Substitutions in a minibinder against Drosophila TIM50-B

The target is the FCP1 homology domain of mitochondrial import inner membrane translocase subunit TIM50-B from Drosophila melanogaster.

Target sequence: YVQPPYTLVLEIKDVLVHPDWTYETGWRFKKRPGVDVFLKECAKYFEIVVYTAEQGVTVFPLVDALDPNGCIMYRLVRDSTHFDGGHHVKNLDNLNRDLKRVVVVDWDRNSTKFHPSNSFSIPRWSGNDNDTTLFELTSFLSVL

Starting binder sequence: SILKLEGKNIYLLDKKTGGVKIGIVFETEKEAKENFEKAKKVMAKEEAERAKRRAELGITEEEELALLLQ

Structure prediction before any mutation:
């Protein structure tokens, strides 16, 4: 018996990257520790989808730089969200997937409020260098 | 990190602070319990493998973490 593949839906800002500003570089996105290993390992077991309230002009170049090996299958941006109560809410029905096999990783509960039981709860990443969450999340997702 | 089963929820807790690092909710308590038992086995296996590697390299857990985060 082969189980259907799971779909892993990832927010990008403050989950995989953090905006960072210095006089030397201007605005840049800082990669969360372990993001490269995380994407590579998760791609073995999940269809990976980025779903974000950010606009495509920002997201598409960022994902190209973050994921040179093409682990991310689809990129859903603000146009794929539903504006409700002042928030850009993710609508998992847009994935056309069995929601029992969809897992969402996001820090923002307002963004995932249509599908609360499909969500991993993680803290918002502050950009700190000593964060190990993606390594632990990799292990935890391998169980599912 | 400490794995905890609580009803339909599994939590991964920070060992030092007790704070939740990762939480997930399942549809049923049965499903949560099944995944909790799988998670315990995987985490124990991974820790045994890391301990073996640390011994081979002659490093501490703190040194291993520093290498991981570089």
């Amino acid at each position: 018996y082969v189980q259907p593949p799971y779909t892993l839906v990832l927010e990008i800002k403050d989950v995989l990257v953090h905006p960072d500003w210095t006089y030397e570089t201007g605005w840049r996105f800082k990669k969360r520790p372990g993001v490269d290993v995380f994407l590579k390992e998760c791609a073995k077991y999940f269809e990976i989808v980025v779903y974000t309230a950010e606009q495509g002009v920002t997201v598409f170049p960022l994902v190209d730089a973050l994921d040179p090996n093409g682990c991310i299958m689809y990129r859903l941006v603000r146009d794929s969200t539903h504006f409700d109560g002042g928030h850009h809410v993710k609508n998992l029905d847009n994935l056309n997937r069995d929601l029992k096999r969809v897992v969402v990783v996001d820090w923002d509960r307002n963004s995932t409020k249509f599908h609360p039981s499909n969500s991993f709860s993680i803290p918002r990443w502050s950009g700190n260098d000593n964060d190990t969450t993606l390594f632990e999340l990799t292990s935890f997702l391998s169980v599912l | 990190s400490i794995l905890k089963l609580e009803g339909k929820n599994i939590y991964l807790l920070d060992k030092k602070t007790g704070g939740v690092k990762i939480g997930i909710v399942f549809e049923t308590e049965k499903e949560a319990k099944e995944n909790f038992e799988k998670a315990k086995k995987v985490m124990a296996k991974e820790e045994a493998e890391r301990a073996k590697r640390r011994a081979e390299l002659g490093i501490t857990e703190e040194e291993e973490l520093a290498l991981l985060l570089q």

All structures and outcomes here are predictions from computer-modelled interfaces, not measurements.

Round 1. Binder lysine 21 goes to leucine and lysine 38 to glutamate. Lys21, on strand 3, hydrogen-bonds to target Thr132 and forms a salt bridge with Glu136; Lys38, on helix 1, rests against target Val143. The variant ranks far worse than the start, with no reliable placement on the target. Losing positive charge near an acidic residue is a plausible cause, though either substitution could be responsible.

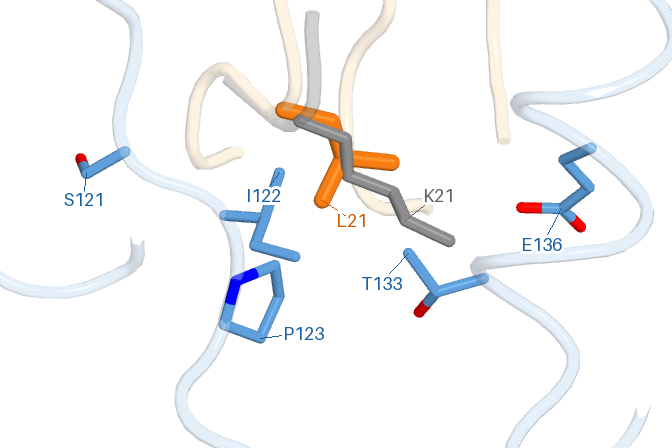
Lysine 21 to leucine near target Thr133 and Glu136, with the old binder overlaid on the new pose (old side chain gray, new orange, target residues blue). Only one of the repeated predictions is pictured each time, with dashes for its possible hydrogen bonds; only those that persist from model to model count as bonds in the text.

Round 2. Alanine 39, on helix 1 and only grazing target Val143, changes to tyrosine. This ranks better and becomes the running best. Tyr39 lies against target Phe140 and Val143, probably filling hydrophobic space that a methyl group leaves empty. Binder Met43 also reaches Phe140, and binder Val25 gains backbone hydrogen bonds to target Asn118 and Ser119.

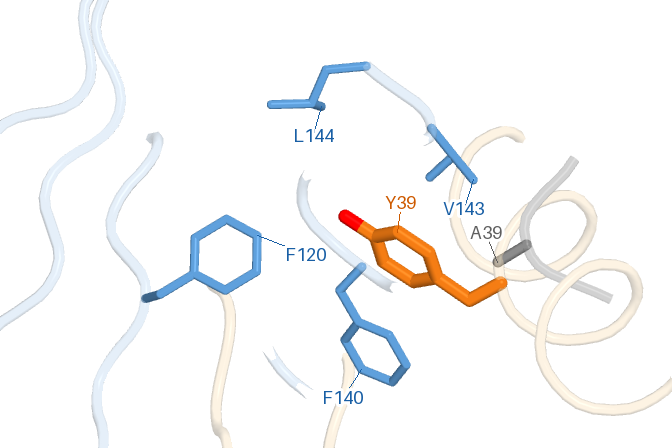
Alanine 39 to tyrosine, with target Phe120, Phe140, Val143 and Leu144.

Round 3. The substitutions are valine 25 to asparagine, lysine 38 to methionine and leucine 65 to glutamine. Val25 pairs with the target backbone at Asn118 and Ser119, Lys38 contacts target Val143, and Leu65, on helix 2, brushes target Thr132. The result ranks slightly worse and is dropped. Asn25 now meets target Pro116 and Gln65 settles against Thr132, but Met38 hardly reaches Val143. The lost backbone pairing may outweigh the gains.

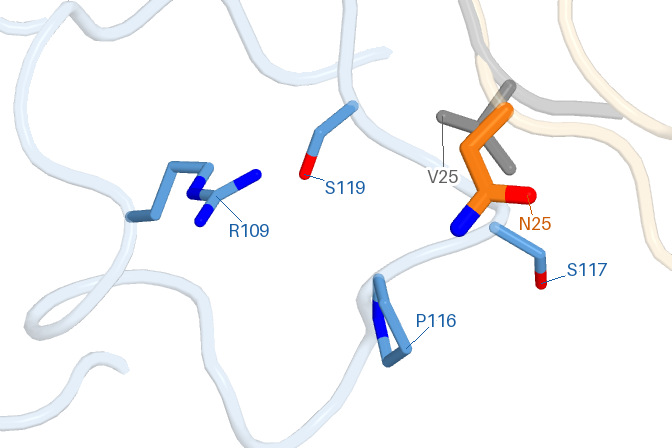
Valine 25 to asparagine, with target Pro116, Ser117 and Ser119.

Round 4. Glycine 23 goes to histidine and leucine 65 to methionine. Gly23, on strand 3, makes a backbone hydrogen bond with target Ser121, while Leu65 just reaches target Thr132. The pair ranks better, and both are kept. His23 preserves the backbone bond and adds a hydrogen bond to target Arg109, while Met65 lies against Thr132. Either new contact could account for the improvement.

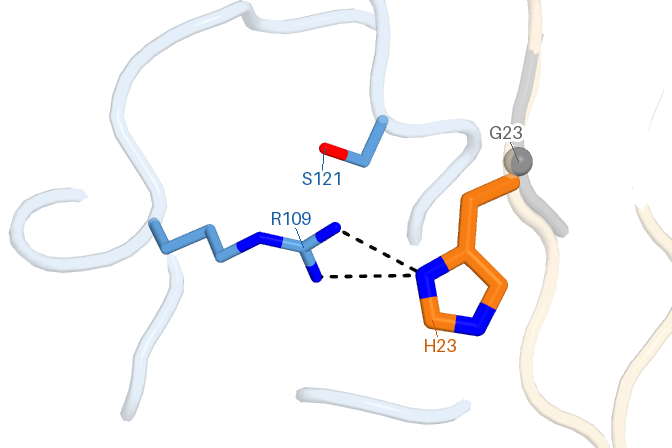
Glycine 23 to histidine, with target Arg109 and Ser121.

Round 5. Glutamate 46, which hydrogen-bonds from helix 1 to target Ser139, changes to leucine. The design ranks far worse than the running best. Leu46 still touches Ser139 but cannot bond to its hydroxyl, suggesting that packing is no replacement for the carboxylate here.

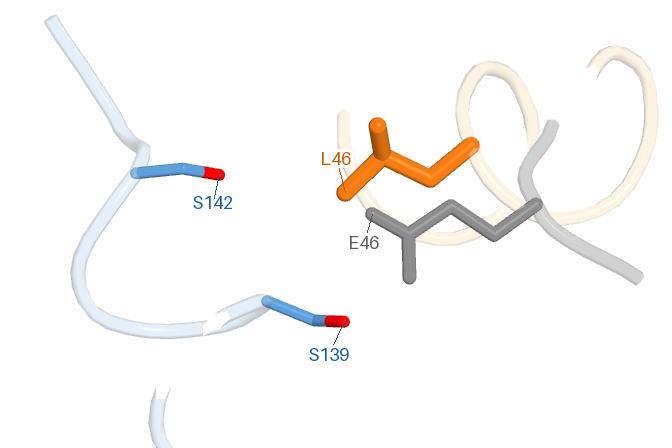
Glutamate 46 to leucine, with target Ser139 and Ser142.

Round 6. Glutamate 46, the partner of target Ser139, now goes to serine. This too ranks far worse, so the glutamate stays. Ser46 scarcely contacts Ser139, and binder Met65 loses touch with target Thr132. Polarity alone seems insufficient: the position probably needs glutamate's reach, its charge or both.

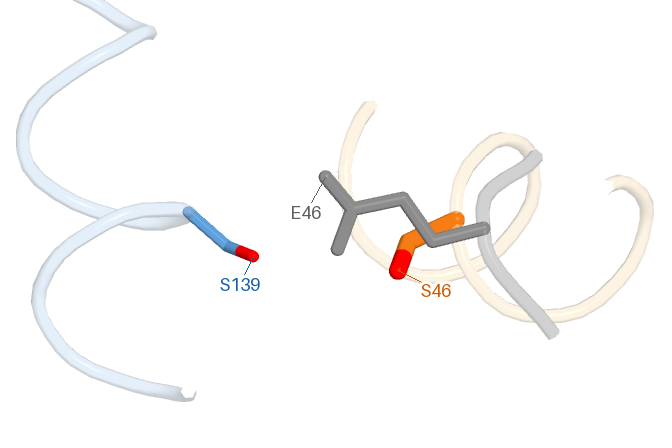
Glutamate 46 to serine, with target Ser139.

Round 7. Valine 20 changes to phenylalanine and glutamate 46 to threonine. Val20 sits in a loop skimming target Pro123, and Glu46 bonds to target Ser139. Together they rank far worse. Phe20 does lie against target Ile122 and Pro123, but Thr46 makes only marginal contact with Ser139. Given the two preceding rounds, losing the glutamate is the likelier cause.

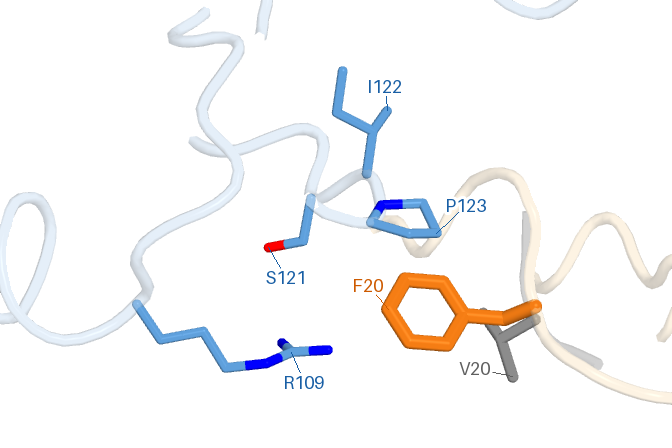
Valine 20 to phenylalanine, with target Ile122 and Pro123.

Round 8. Isoleucine 24 goes to lysine, lysine 33 to glutamine and leucine 67 to alanine. Ile24, on strand 3, touches target Phe120; the other two have no consistent target contact. The combination ranks better and is the new running best. Lys24 runs along target Ser119 and Phe120 and hydrogen-bonds to the backbone of Ser117, while Gln33 and Ala67 remain unengaged. Lysine's hydrocarbon stem and polar tip may suit this site, although its effect is not isolated.

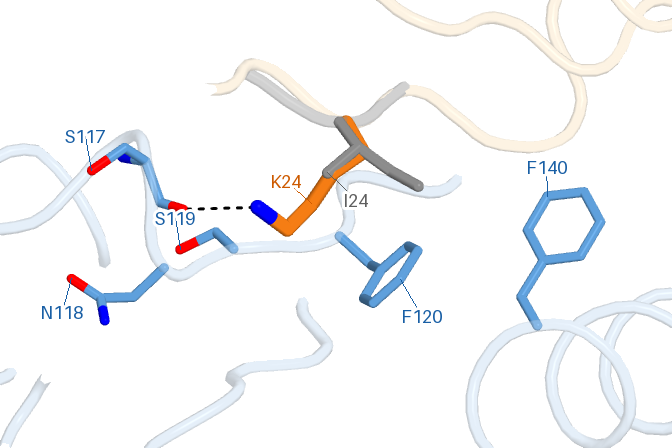
Isoleucine 24 to lysine, with target Ser117, Ser119 and Phe120.

Round 9. This round takes leucine 12 to isoleucine and lysine 21 to leucine. Leu12, on strand 2, contacts target Glu136 and Phe140, and Lys21 bonds to target Thr132 and Glu136. The variant ranks far worse. Ile12 retains only Phe140, Leu21 makes only glancing contacts, and binder Leu3 and Ile22 come away from Phe140. As in round 1, the missing salt bridge is a suspect, here alongside looser packing.

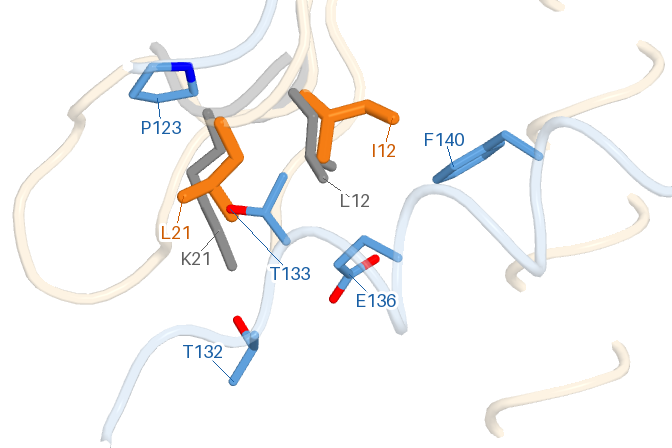
Lysine 21 to leucine and leucine 12 to isoleucine, with target Thr132, Glu136 and Phe140.

Round 10. Valine 25 goes to serine and tyrosine 39 to isoleucine. In the running best, Val25 leans on target Pro116, and Tyr39 spans target Phe120, Phe140 and Val143. This ranks worse and is set aside. Ser25 only brushes the target, Ile39 keeps Phe140 and Val143 but misses Phe120, and binder Met43 leaves Phe140. Isoleucine may be too small to cover the whole patch.

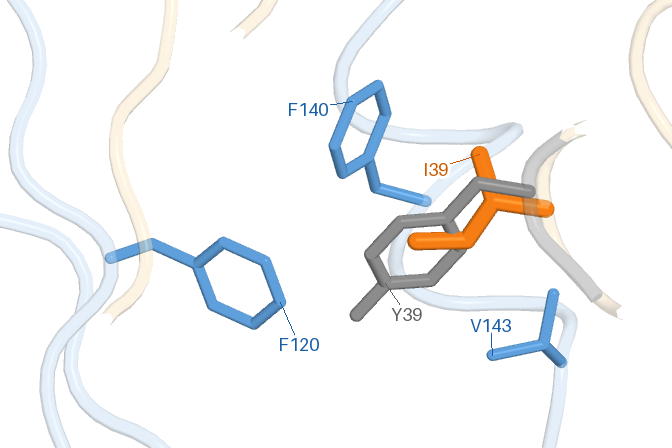
Tyrosine 39 to isoleucine, with target Phe120, Phe140 and Val143.

Round 11. Histidine 23 changes to leucine and tyrosine 39 to phenylalanine. His23 bonds to target Arg109 and Ser121, and Tyr39 covers the patch around target Phe140. The design ranks far worse, and its position on the target is uncertain. Leucine's side chain cannot hydrogen-bond to Arg109, which may matter, but so may the missing tyrosine hydroxyl.

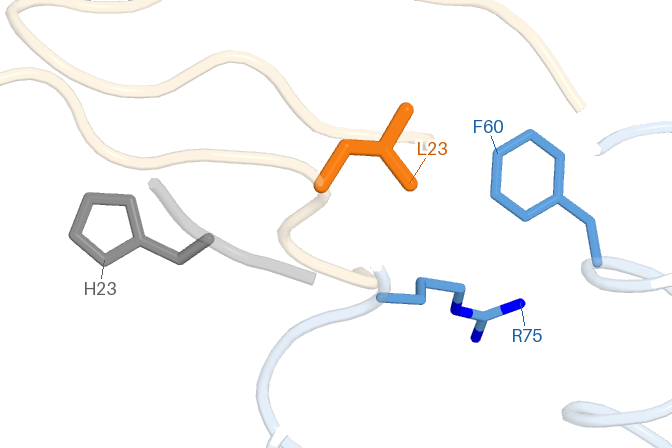
Histidine 23 to leucine, with the old binder overlaid on the new pose near target Phe60 and Arg75.

Round 12. The substitutions are isoleucine 22 to arginine and leucine 69 to asparagine. Ile22, on strand 3, nestles among target Phe120, Glu136, Leu137 and Phe140; Leu69, on helix 2, meets target Pro33 and Asn130. The pair ranks far worse, and no convincing complex emerges. Putting a charge into a largely hydrophobic site is probably costly, though Asn69 may contribute.

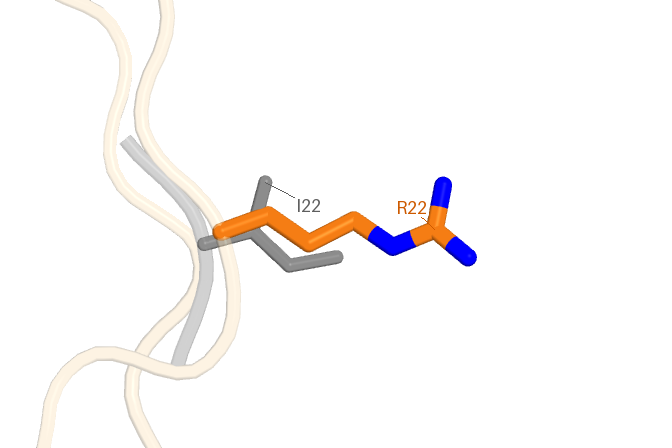
Isoleucine 22 to arginine, with the old binder overlaid on the new pose and no target residue near enough to draw.

Round 13. Lysine 24 goes to leucine, glutamate 27 to glutamine and leucine 69 to lysine. Lys24 engages target Ser117, Ser119 and Phe120, loop residue Glu27 grazes Ser117, and Leu69 contacts target Pro33 and Asn130. This ranks far worse, leaving no dependable pose to inspect. Since earlier designs tolerate a hydrophobic isoleucine at 24, suspicion falls partly on losing Leu69, but the effects cannot be separated.

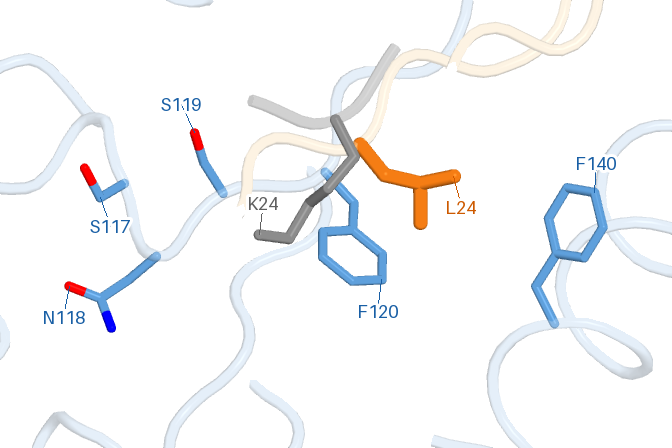
Lysine 24 to leucine, with target Ser117, Ser119 and Phe120.

Round 14. Histidine 23 changes to leucine and leucine 68 to isoleucine. His23 holds target Arg109 and Ser121, while Leu68, on helix 2, rests on target Phe135. Again the variant ranks far worse, without a well-defined binding mode. Leu23 is shared with round 11, which strengthens the inference that it is unfavorable.

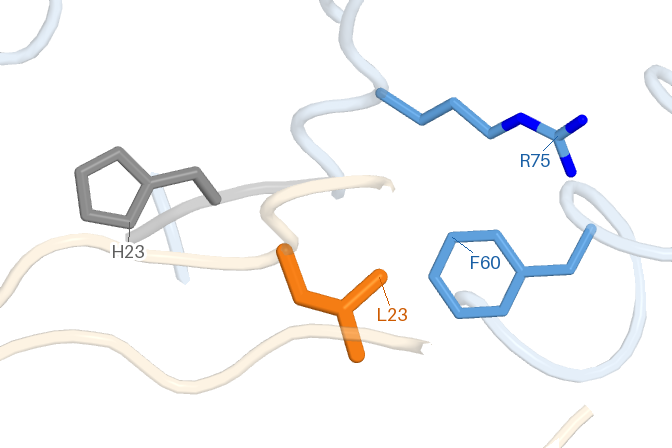
Histidine 23 to leucine beside target Phe60 and Arg75, with the old binder superposed on the new pose.

Round 15. Glycine 19 goes to asparagine and methionine 43 to leucine. Gly19 is a loop residue with no lasting target contact; Met43, on helix 1, touches target Phe140. The result ranks better and takes over as the running best. Leu43 keeps the Phe140 contact and Asn19 finds no steady partner, so the contacts do not explain the gain.

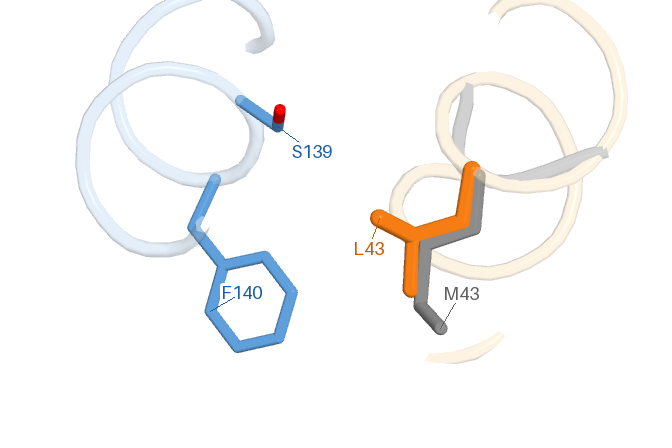
Methionine 43 to leucine, with target Ser139 and Phe140.

Round 16. Serine 1 changes to arginine and histidine 23 to leucine. Ser1 hydrogen-bonds to target Glu136, and His23 to target Arg109 and Ser121. The design ranks far worse and cannot be placed with confidence. Every variant carrying Leu23 behaves this way, pointing to that substitution even though it is never tested alone.

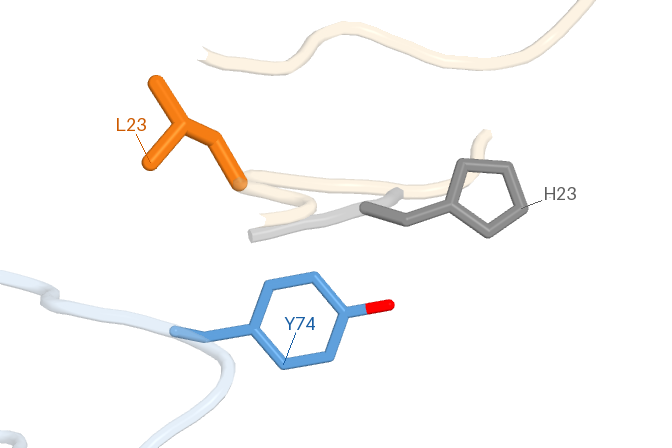
Histidine 23 to leucine, with the old binder overlaid on the new pose near target Tyr74.

The best design overall comes from round 15. It ranks far better than the start, has a confidently predicted interface, and carries the new residues Asn19, His23, Lys24, Gln33, Tyr39, Leu43, Met65 and Ala67.

Final binder sequence: SILKLEGKNIYLLDKKTGNVKIHKVFETEKEAQENFEKYKKVLAKEEAERAKRRAELGITEEEEMAALLQ

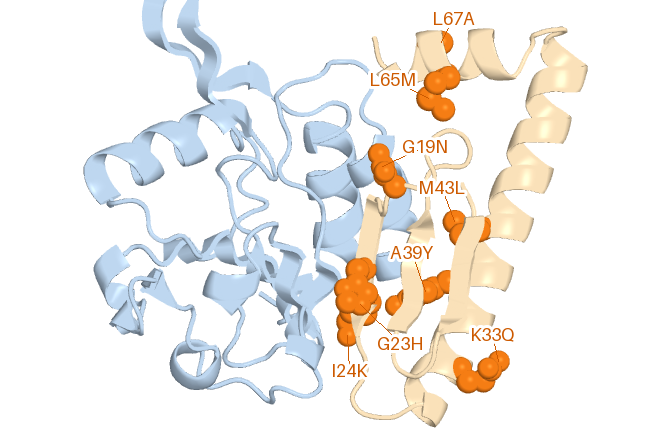
The final complex, with the target pale blue, the binder pale orange and side chains that differ from the start as orange spheres.

The predictions favor a binder that covers the target's hydrophobic patch of Phe120, Leu137, Phe140 and Val143. That means nonpolar side chains at binder positions 3, 12, 22 and 43, and a large aromatic at 39, where tyrosine is the only improvement shown in isolation. On helix 2, binder Met65, Leu68 and Leu69 extend the packing to target Thr132, Phe135, Pro33 and Asn130.

Around this core, they favor backbone pairing between binder strand 3 and target Ser121, plus polar side chains long enough to reach their partners: Lys21 to target Thr132 and Glu136, His23 to target Arg109, Lys24 to the target's Ser117 backbone, and Glu46 to target Ser139. They argue most directly against a short or nonpolar residue at binder position 46. On the less certain evidence of combined substitutions, they also disfavor leucine at 21 or 23, arginine at 22, isoleucine at 39 and a polar or charged residue at 69.